Scientist: A tryptophan sits among several other aromatic residues at this site on the target, a NIPSNAP family containing protein. Our starting design is a helical minibinder of 93 residues.

The target sequence: MKTIQLRTYTIVDGEFDAFLEWWKEWMPRVRAAAGFGIEFAYAVRESNQFVWAVSIEGDEAAFLELESTYMASEGRAEAFAGVPQRVAVSKVGFVEALA

The starting binder: GLLEEVKEALRELIEEVFEEFPNSSDPESRVKTFFRLLKELIRENAGNLELAEAIIGAGAIIAKQLKKGLSEEEIEATLDEIIAEALEQESGY

Modelled complex:
């Protein structure tokens, strides 16, 4: 069983390229080290949005448990050290893959 | 409301951690026990995503404080602010 969480961000005006550089530098390896897979990641420049999805092999409870470990991880703390808040609006939720 | 539900759940976890390790000179034991209890709490509340996410966010802050060796009294004194901060986070990316 695979659980997928979709993450849709609206990025702070003027911060889009800095956000993408930071995300590419840190998120794939920090998420993988925590046990997440990345299903996709799209930069939607026309609307200043970033849409991506993370996953695990397990149910929603297992996902949330792993998220708790990730949120407290040293890798995440290192990735976010000194990083200004660049996400203005965030929508996060579990989704079903259709294709 | 949601704030009060999160606060009560986390207070119970904090109390249990300090009851089990009241005189620990090594905060790592408290951190390990806190995470074990936190994961049980998250699993129990997985059907309420809003509550589970708030518990996750506030729990990460509390775990950091435990790792720094803060006392039960010190953590509980800032619990309202910890939970408010966790609820106001726009993204945990």
């Amino acid at each position: 069983m695979k659980t997928i969480q979709l993450r849709t961000y609206t990025i702070v005006d003027g911060e889009f390229d800095a956000f993408l550089e930071w995300w590419k530098e840190w998120m794939p390896r920090v998420r993988a080290a925590a046990g997440f897979g990345i299903e996709f990641a799209y930069a939607v420049r026309e609307s200043n949005q970033f849409v991506w999805a993370v996953s695990i092999e397990g149910d929603e409870a297992a996902f949330l448990e792993l998220e708790s470990t990730y949120m407290a991880s040293e890798g995440r703390a290192e990735a976010f050290a000194g990083v200004p808040q660049r996400v203005a609006v965030s929508k996060v939720g579990f989704v079903e893959a259709l294709a | 409301g949601l704030l009060e539900e999160v606060k009560e759940a986390l207070r119970e976890l904090i109390e249990e951690v300090f009851e089990e390790f009241p005189n620990s000179s090594d905060p790592e034991s408290r951190v390990k026990t806190f995470f074990r209890l936190l994961k049980e709490l998250i699993r129990e509340n997985a059907g309420n995503l809003e509550l589970a996410e708030a518990i996750i966010g506030a729990g990460a802050i509390i775990a950091k404080q435990l790792k720094k060796g803060l006392s039960e009294e010190e953590i509980e004194a800032t619990l309202d602010e910890i939970i408010a901060e966790a609820l106001e986070q726009e993204s945990g990316y």

How do the two meet?

Colleague: That tryptophan is the target's W22, which forms a pocket with Y9, F19, F80 and V87 around the binder's last residue, Y93. Binder helices 2 and 3 lie against the target's helical stretch from A61 to E74. All structures here, and all gains, losses or ties in binding, are computed rather than measured.

Scientist: What happens with I42E/G92D?

Colleague: Binder I42, in helix 2, rests on target L64, while G92 in the tail lightly brushes target residues including R7 and R76. Predicted binding is far weaker, and the mutant has no reliable placement. Putting a charge against a leucine could be costly, as could losing glycine's flexibility, but the two effects cannot be separated. The starting design stays.

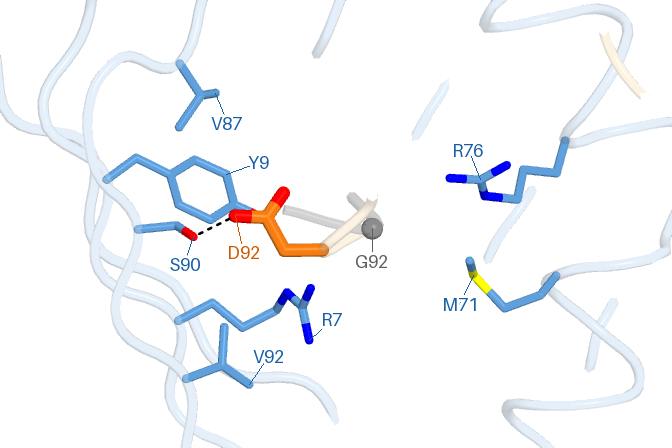
G92D near target R7, M71 and R76, with the old side chain gray, the new one orange and target residues blue. These views use one predicted model apiece and draw its polar contacts as dashes; only those that persist from model to model count as bonds in the text.

Scientist: And I42V/L49K?

Colleague: Both original residues touch target L64, and L49, in helix 3, also reaches target F94. Again predicted binding is much weaker, so neither mutation is kept. There is no dependable complex to inspect, though shortening one side chain and charging the other probably spoils a shared hydrophobic patch.

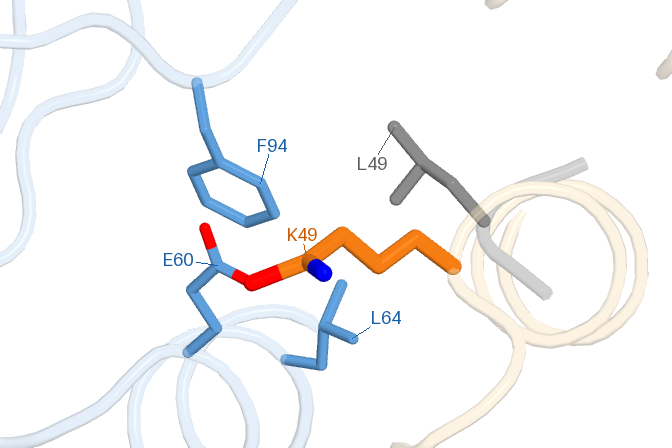
L49K beside target E60, L64 and F94.

Scientist: What about E53L/Y93I?

Colleague: Binder E53, in helix 3, lies close to the similarly charged target E67. Y93 occupies the aromatic pocket and hydrogen bonds to target Q85 and, through the backbone, Y70. This mutant has stronger predicted binding and becomes the best design so far. L53 contacts target V92. I93 stays in the pocket, trading the F19 and Q85 contacts for target M27 and a backbone hydrogen bond to R76. Relief of repulsion and a better pocket fit are both plausible contributions.

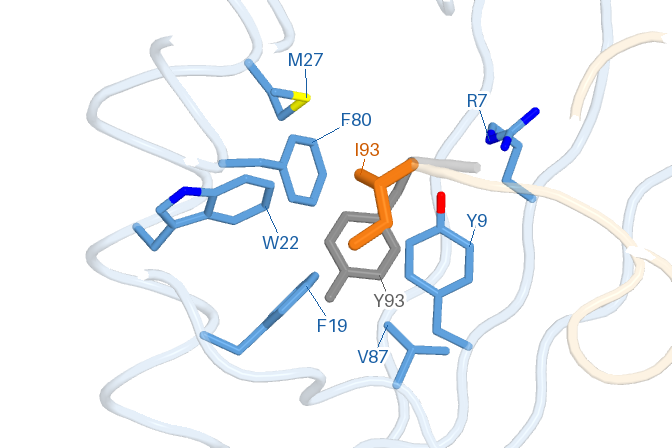
Y93I among target Y9, F19, W22, M27, F80 and V87.

Scientist: From that design, what does A46I/A52M do?

Colleague: Binder A46, in the loop between helices 2 and 3, sits against target A61, and A52 in helix 3 just grazes target L64. Predicted binding becomes far weaker, and the pair is dropped. The binder shifts: I46 now touches target L64, M52 finds no lasting partner, and I42 and L49 lose their hold on the hydrophobic patch. The added bulk seems to push the helices out of position.

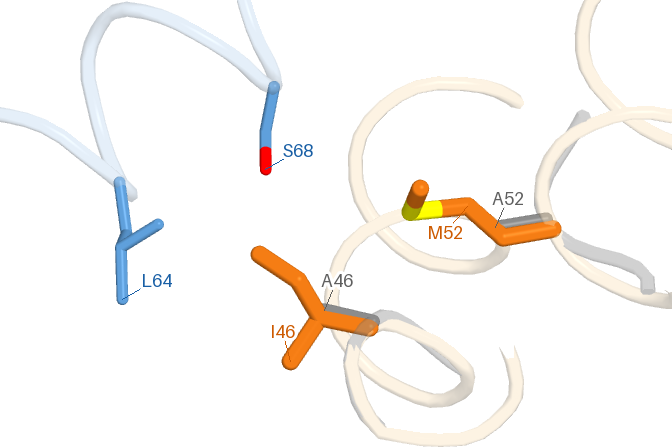
A46I/A52M near target L64 and S68, with the old binder superimposed on the new pose.

Scientist: How does L49A fare?

Colleague: It trims the leucine that spans target L64 and F94. That alone makes predicted binding much weaker, with no trustworthy docking arrangement. Alanine adds neither charge nor bulk, so the likely cause is lost hydrophobic packing. L49 stays.

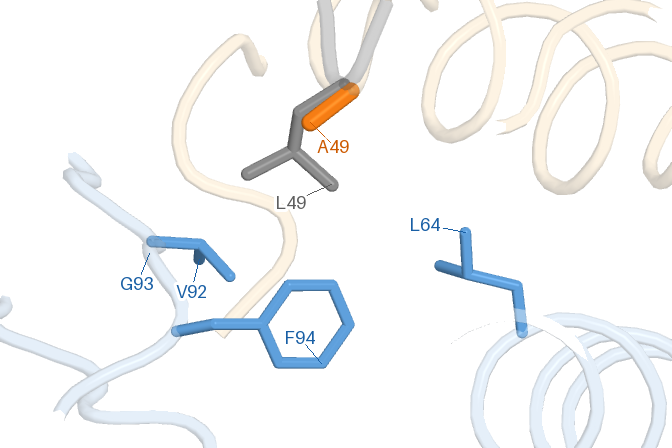
L49A near target L64 and F94, with the mutant overlaid on the earlier design's pose.

Scientist: And L49W/I56L?

Colleague: Alongside that same leucine, this changes I56 in helix 3, which nestles among target L64, E67, S68 and M71. The result is far weaker predicted binding, and both are discarded. The binder cannot be placed with confidence. Both replacements remain hydrophobic, which suggests that size or shape matters at one position at least.

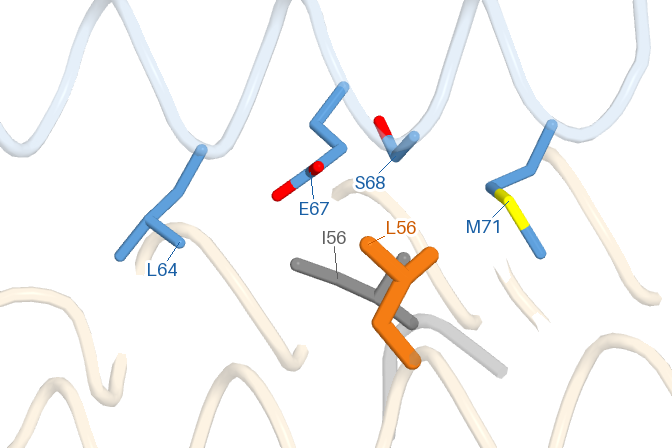
I56L among target L64, E67, S68 and M71.

Scientist: What does S91N change?

Colleague: In the best design so far, this tail serine only skims target R7, E67 and S90. Predicted binding is essentially unchanged, and serine is retained. Asparagine also makes only glancing contacts, with target R7, R76, S90 and V92, so the swap probably gains and loses little.

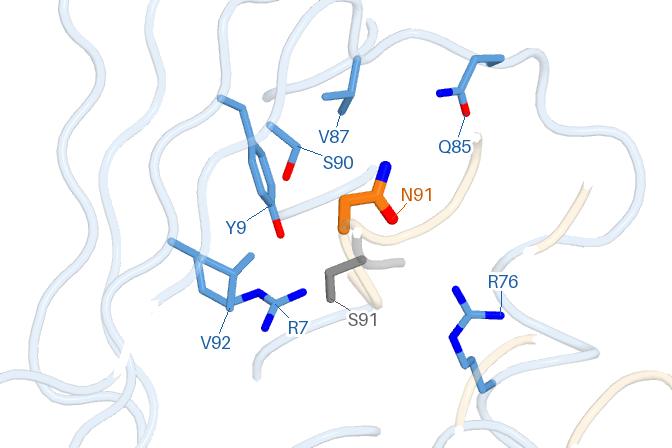
S91N near target R7, R76, S90 and V92.

Scientist: What about R43H?

Colleague: Binder R43, in helix 2, forms a salt bridge with target E65. With histidine, predicted binding is weaker, so arginine stays. H43 scarcely reaches target A61 and E65. Being shorter and mostly uncharged, it is presumably a poor partner for the glutamate.

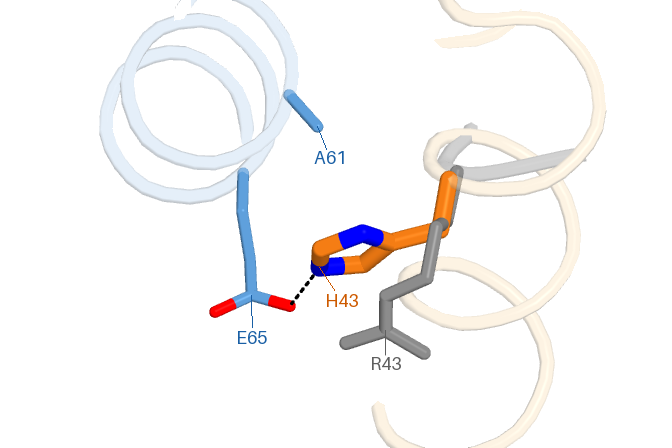
R43H beside target A61 and E65.

Scientist: And R36K/G92F?

Colleague: Binder R36, in helix 2, has no consistent contact with the target, while G92 now makes a backbone hydrogen bond to target R7. Predicted binding is stronger, and both mutations carry forward. K36 likewise has no regular partner, F92 keeps the backbone bond, and binder L49 loses contact with target L64. These contacts do not explain the gain.

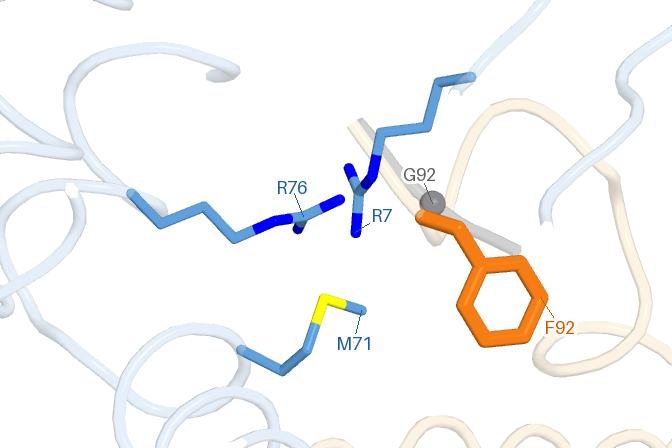
G92F near target R7, M71 and R76.

Scientist: What comes of G57L/I93D?

Colleague: Binder G57, in helix 3, has no stable target contact, whereas I93 packs among target Y9, W22, M27, F80 and V87. The mutant is predicted to bind much more weakly and is set aside. Yet L57 reaches target M71, and D93 forms hydrogen bonds with target Y9, R31 and Y70 and a salt bridge with R76. Those bonds may not repay the cost of stripping water from a charge in a greasy pocket. The added leucine, or the loss of F92's bond to target R7, could also contribute.

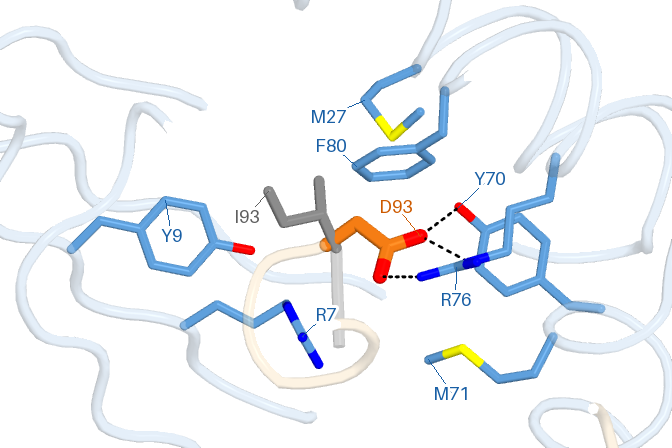
I93D among target Y9, M27, Y70, R76 and F80.

Scientist: What if I93Y restores the original tyrosine?

Colleague: That replaces the isoleucine with its pocket contacts and backbone bonds to target Y70 and R76. Predicted binding weakens, so I93 remains. Tyrosine touches target W22, F80 and V87 but lacks the Y9 and M27 packing and the R76 bond. This isolates a preference for isoleucine in this design, perhaps because its compact shape seats the tail better.

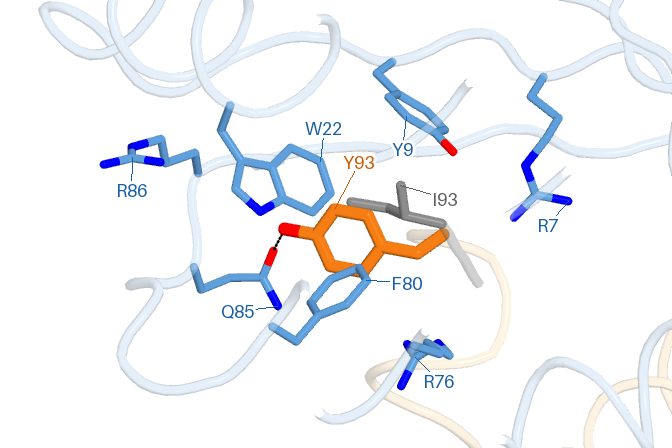
I93Y near target Y9, W22, R76 and F80.

Scientist: How about F35Y/L38D?

Colleague: Both are in binder helix 2, where F35 lies on target A72 and L38 grazes target S68. Weaker predicted binding leaves the best design so far unchanged. Y35 adds a hydrogen bond to the backbone of target A72, and D38 bonds to target S68, but binder A60 loses its packing on A72. The new polar groups may give up more in leaving water than they recover here.

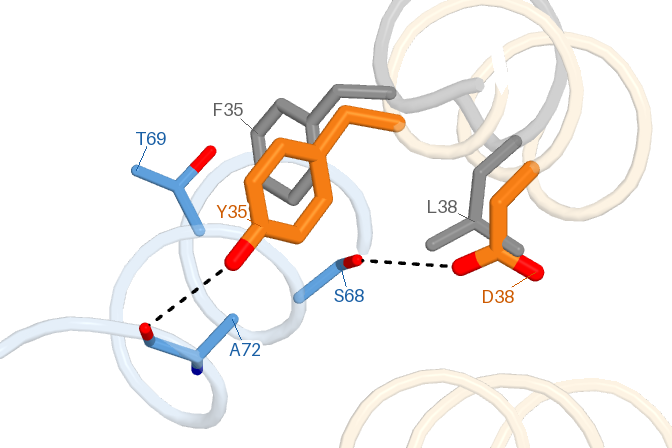
F35Y/L38D beside target S68, T69 and A72.

Scientist: And R43K?

Colleague: The arginine currently rests on target A61 as well as pairing with E65. Lysine gives weaker predicted binding and is not kept. It makes only marginal contact with target E65. Taken with histidine, this suggests that the position needs arginine's reach and broad charged tip, beyond positive charge alone.

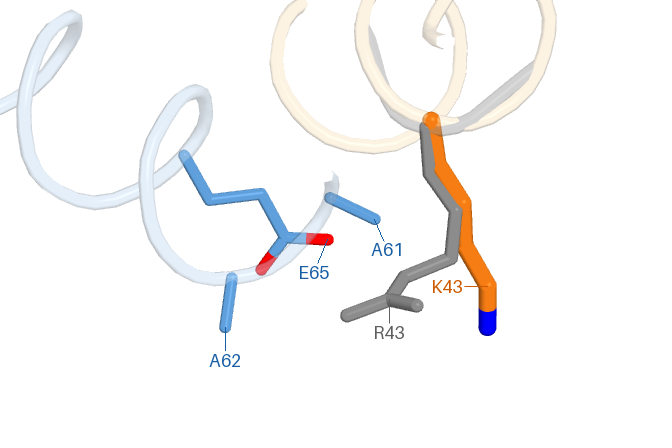
R43K near target A61, A62 and E65.

Scientist: What does A60G/E88A do?

Colleague: Binder A60, in helix 3, fits against target M71 and A72, and E88, in helix 4, hardly meets target Q85. Predicted binding is far weaker, so both originals stay. G60 retains only faint contact, A88 has no persistent partner, and binder K64 ends up near the likewise positive target R76. Lost methyl packing, a less stable helix and charge repulsion are all possible causes.

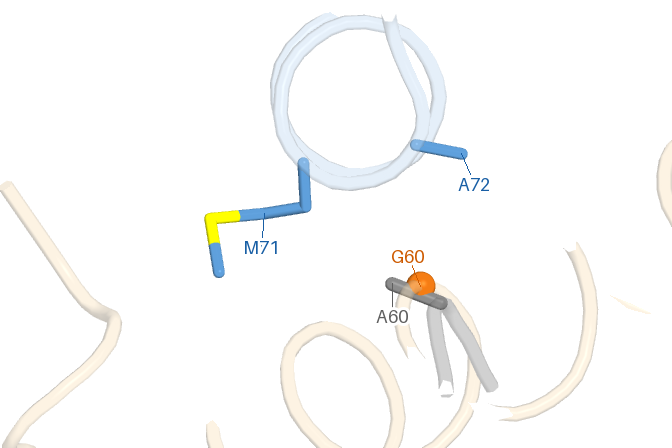
A60G opposite target M71 and A72.

Scientist: What about I56R/Q89Y?

Colleague: Binder I56 sits on the target helix between L64 and M71, and Q89, near the tail, contacts target V89 and S90. This pair makes predicted binding much weaker and is rejected. No convincing complex emerges. A long, charged arginine probably fits poorly in the isoleucine's space, although the tyrosine's share is unknown.

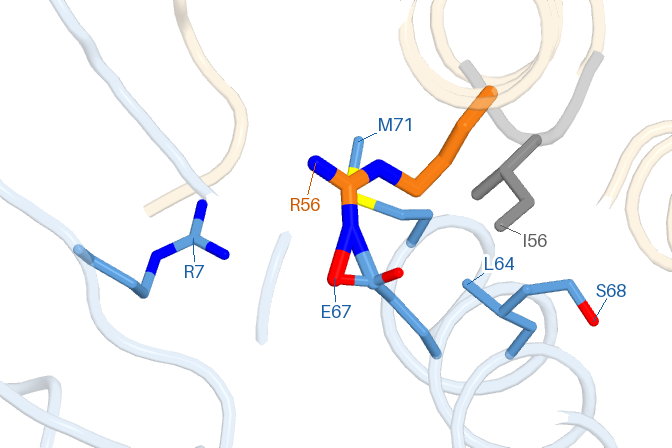
I56R among target L64, E67, S68 and M71.

Scientist: And E90Q?

Colleague: At this stage binder E90, in the tail, touches target F80 and Q85 and has a backbone hydrogen bond to R76. Predicted binding strengthens, making this the best design so far. Q90 itself only brushes target S90 and V92, but the neighboring binder S91 gains packing on target Y9 and V87 and a backbone bond to Y9. Removing the charge apparently lets the tail settle differently.

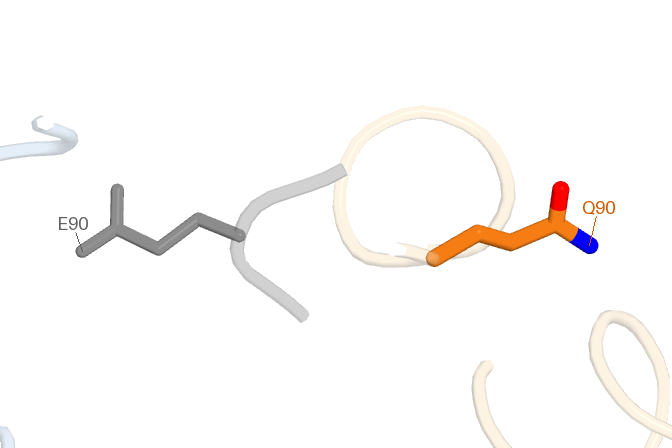
E90Q with the old binder superimposed on the new pose and no target residue near enough to draw.

Scientist: How does K39R/I93T turn out?

Colleague: Binder K39, in helix 2, lies along target E65 and hydrogen bonds to T69, while I93 fills the aromatic pocket. Predicted binding is much weaker, and neither mutation carries forward. R39 loses the T69 bond and scarcely meets E65. T93 stays in the pocket and hydrogen bonds to target Y9, but gives up target F80, V87 and R76. Either the lost lysine contacts or a smaller, more polar pocket residue could be responsible.

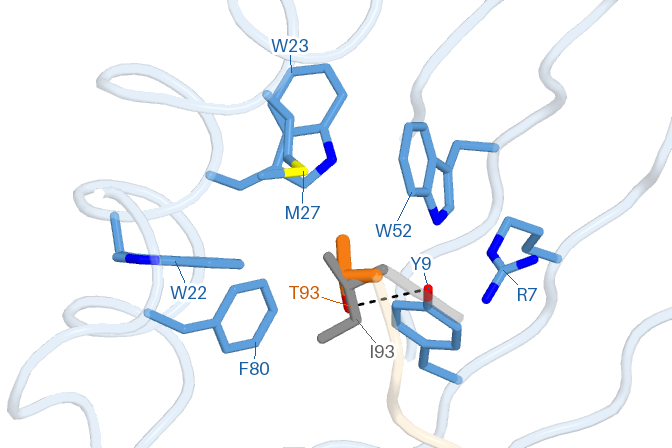
I93T among target Y9, W22, M27, W52 and F80.

Scientist: What happens with F35M/L53Y?

Colleague: Binder F35 rests on target A72, and L53 by now only skirts target Q5, L64 and V92. Predicted binding is stronger, and this becomes the best design so far. M35 contacts target S68 as well as A72. Y53 packs against target L64 and E67 and hydrogen bonds to Q5, R7 and E67. Tyrosine seems suited to this mixed surface, offering a ring for packing and a hydroxyl for polar partners, but the gain belongs to the pair.

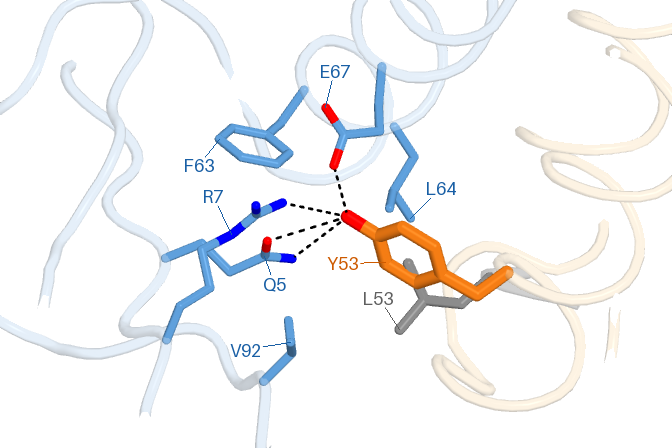
L53Y near target Q5, R7, L64 and E67.

Scientist: And R43Y/F92L?

Colleague: Binder R43 holds target A61 and E65, while F92 packs against target M71 and makes backbone bonds to R7 and R31. The mutant's predicted binding is weaker, so it is not adopted. Y43 keeps the A61 contact without the salt bridge. L92 trades target M71 for V92 and loses the R31 bond. The missing salt bridge fits the other replacements of R43, though the rearranged tail may matter too.

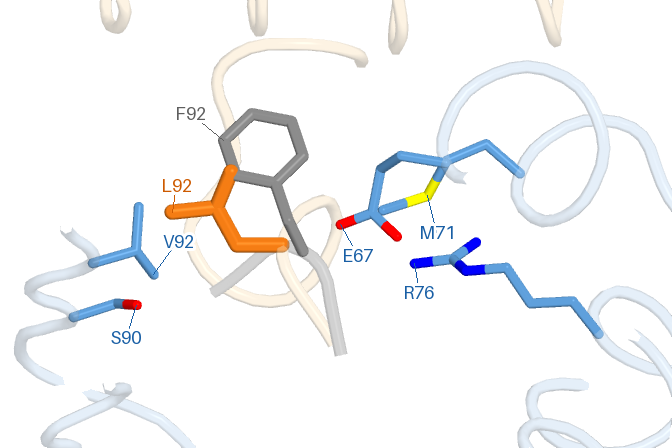
F92L near target M71, R76 and V92.

Scientist: Which design is best overall?

Colleague: The one carrying F35M/R36K/E53Y/E90Q/G92F/Y93I. Its predicted binding is far stronger than the starting design's, and its interface is modelled with confidence.

Its sequence: GLLEEVKEALRELIEEVFEEFPNSSDPESRVKTFMKLLKELIRENAGNLELAYAIIGAGAIIAKQLKKGLSEEEIEATLDEIIAEALEQQSFI

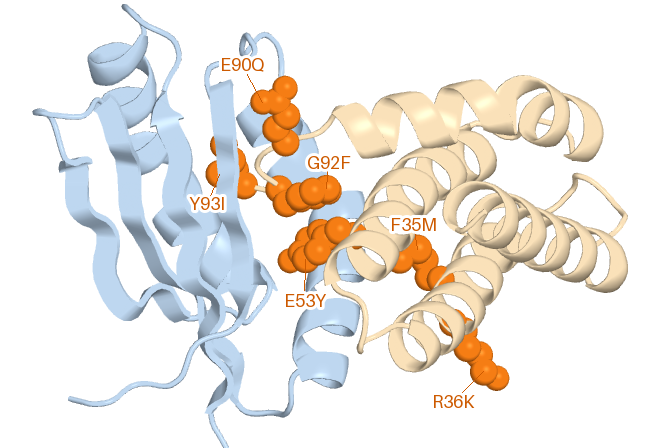
The whole final complex, with the target pale blue, the binder pale orange and side chains that differ from the start as orange spheres.

Scientist: So what does this target want from a binder?

Colleague: The predictions favor hydrophobic anchoring in two places. In the pocket around target W22, binder position 93 does best with isoleucine among the residues tried, supported by backbone hydrogen bonds along a tail of Q90, S91 and F92. Along the target helix and nearby F94, they favor closely fitted nonpolar side chains at binder I42, L49, I56 and A60, with the most direct evidence for L49.

Around those anchors, they favor binder R43 for its salt bridge to target E65, and retain K39 against target T69. Binder Y53, reaching target Q5, R7 and E67, is favored together with M35. They argue against shrinking L49 or replacing R43. The paired mutants also suggest avoiding charged or small polar residues in the hydrophobic anchors and extra bulk around binder positions 46 and 52, even where such changes create new contacts.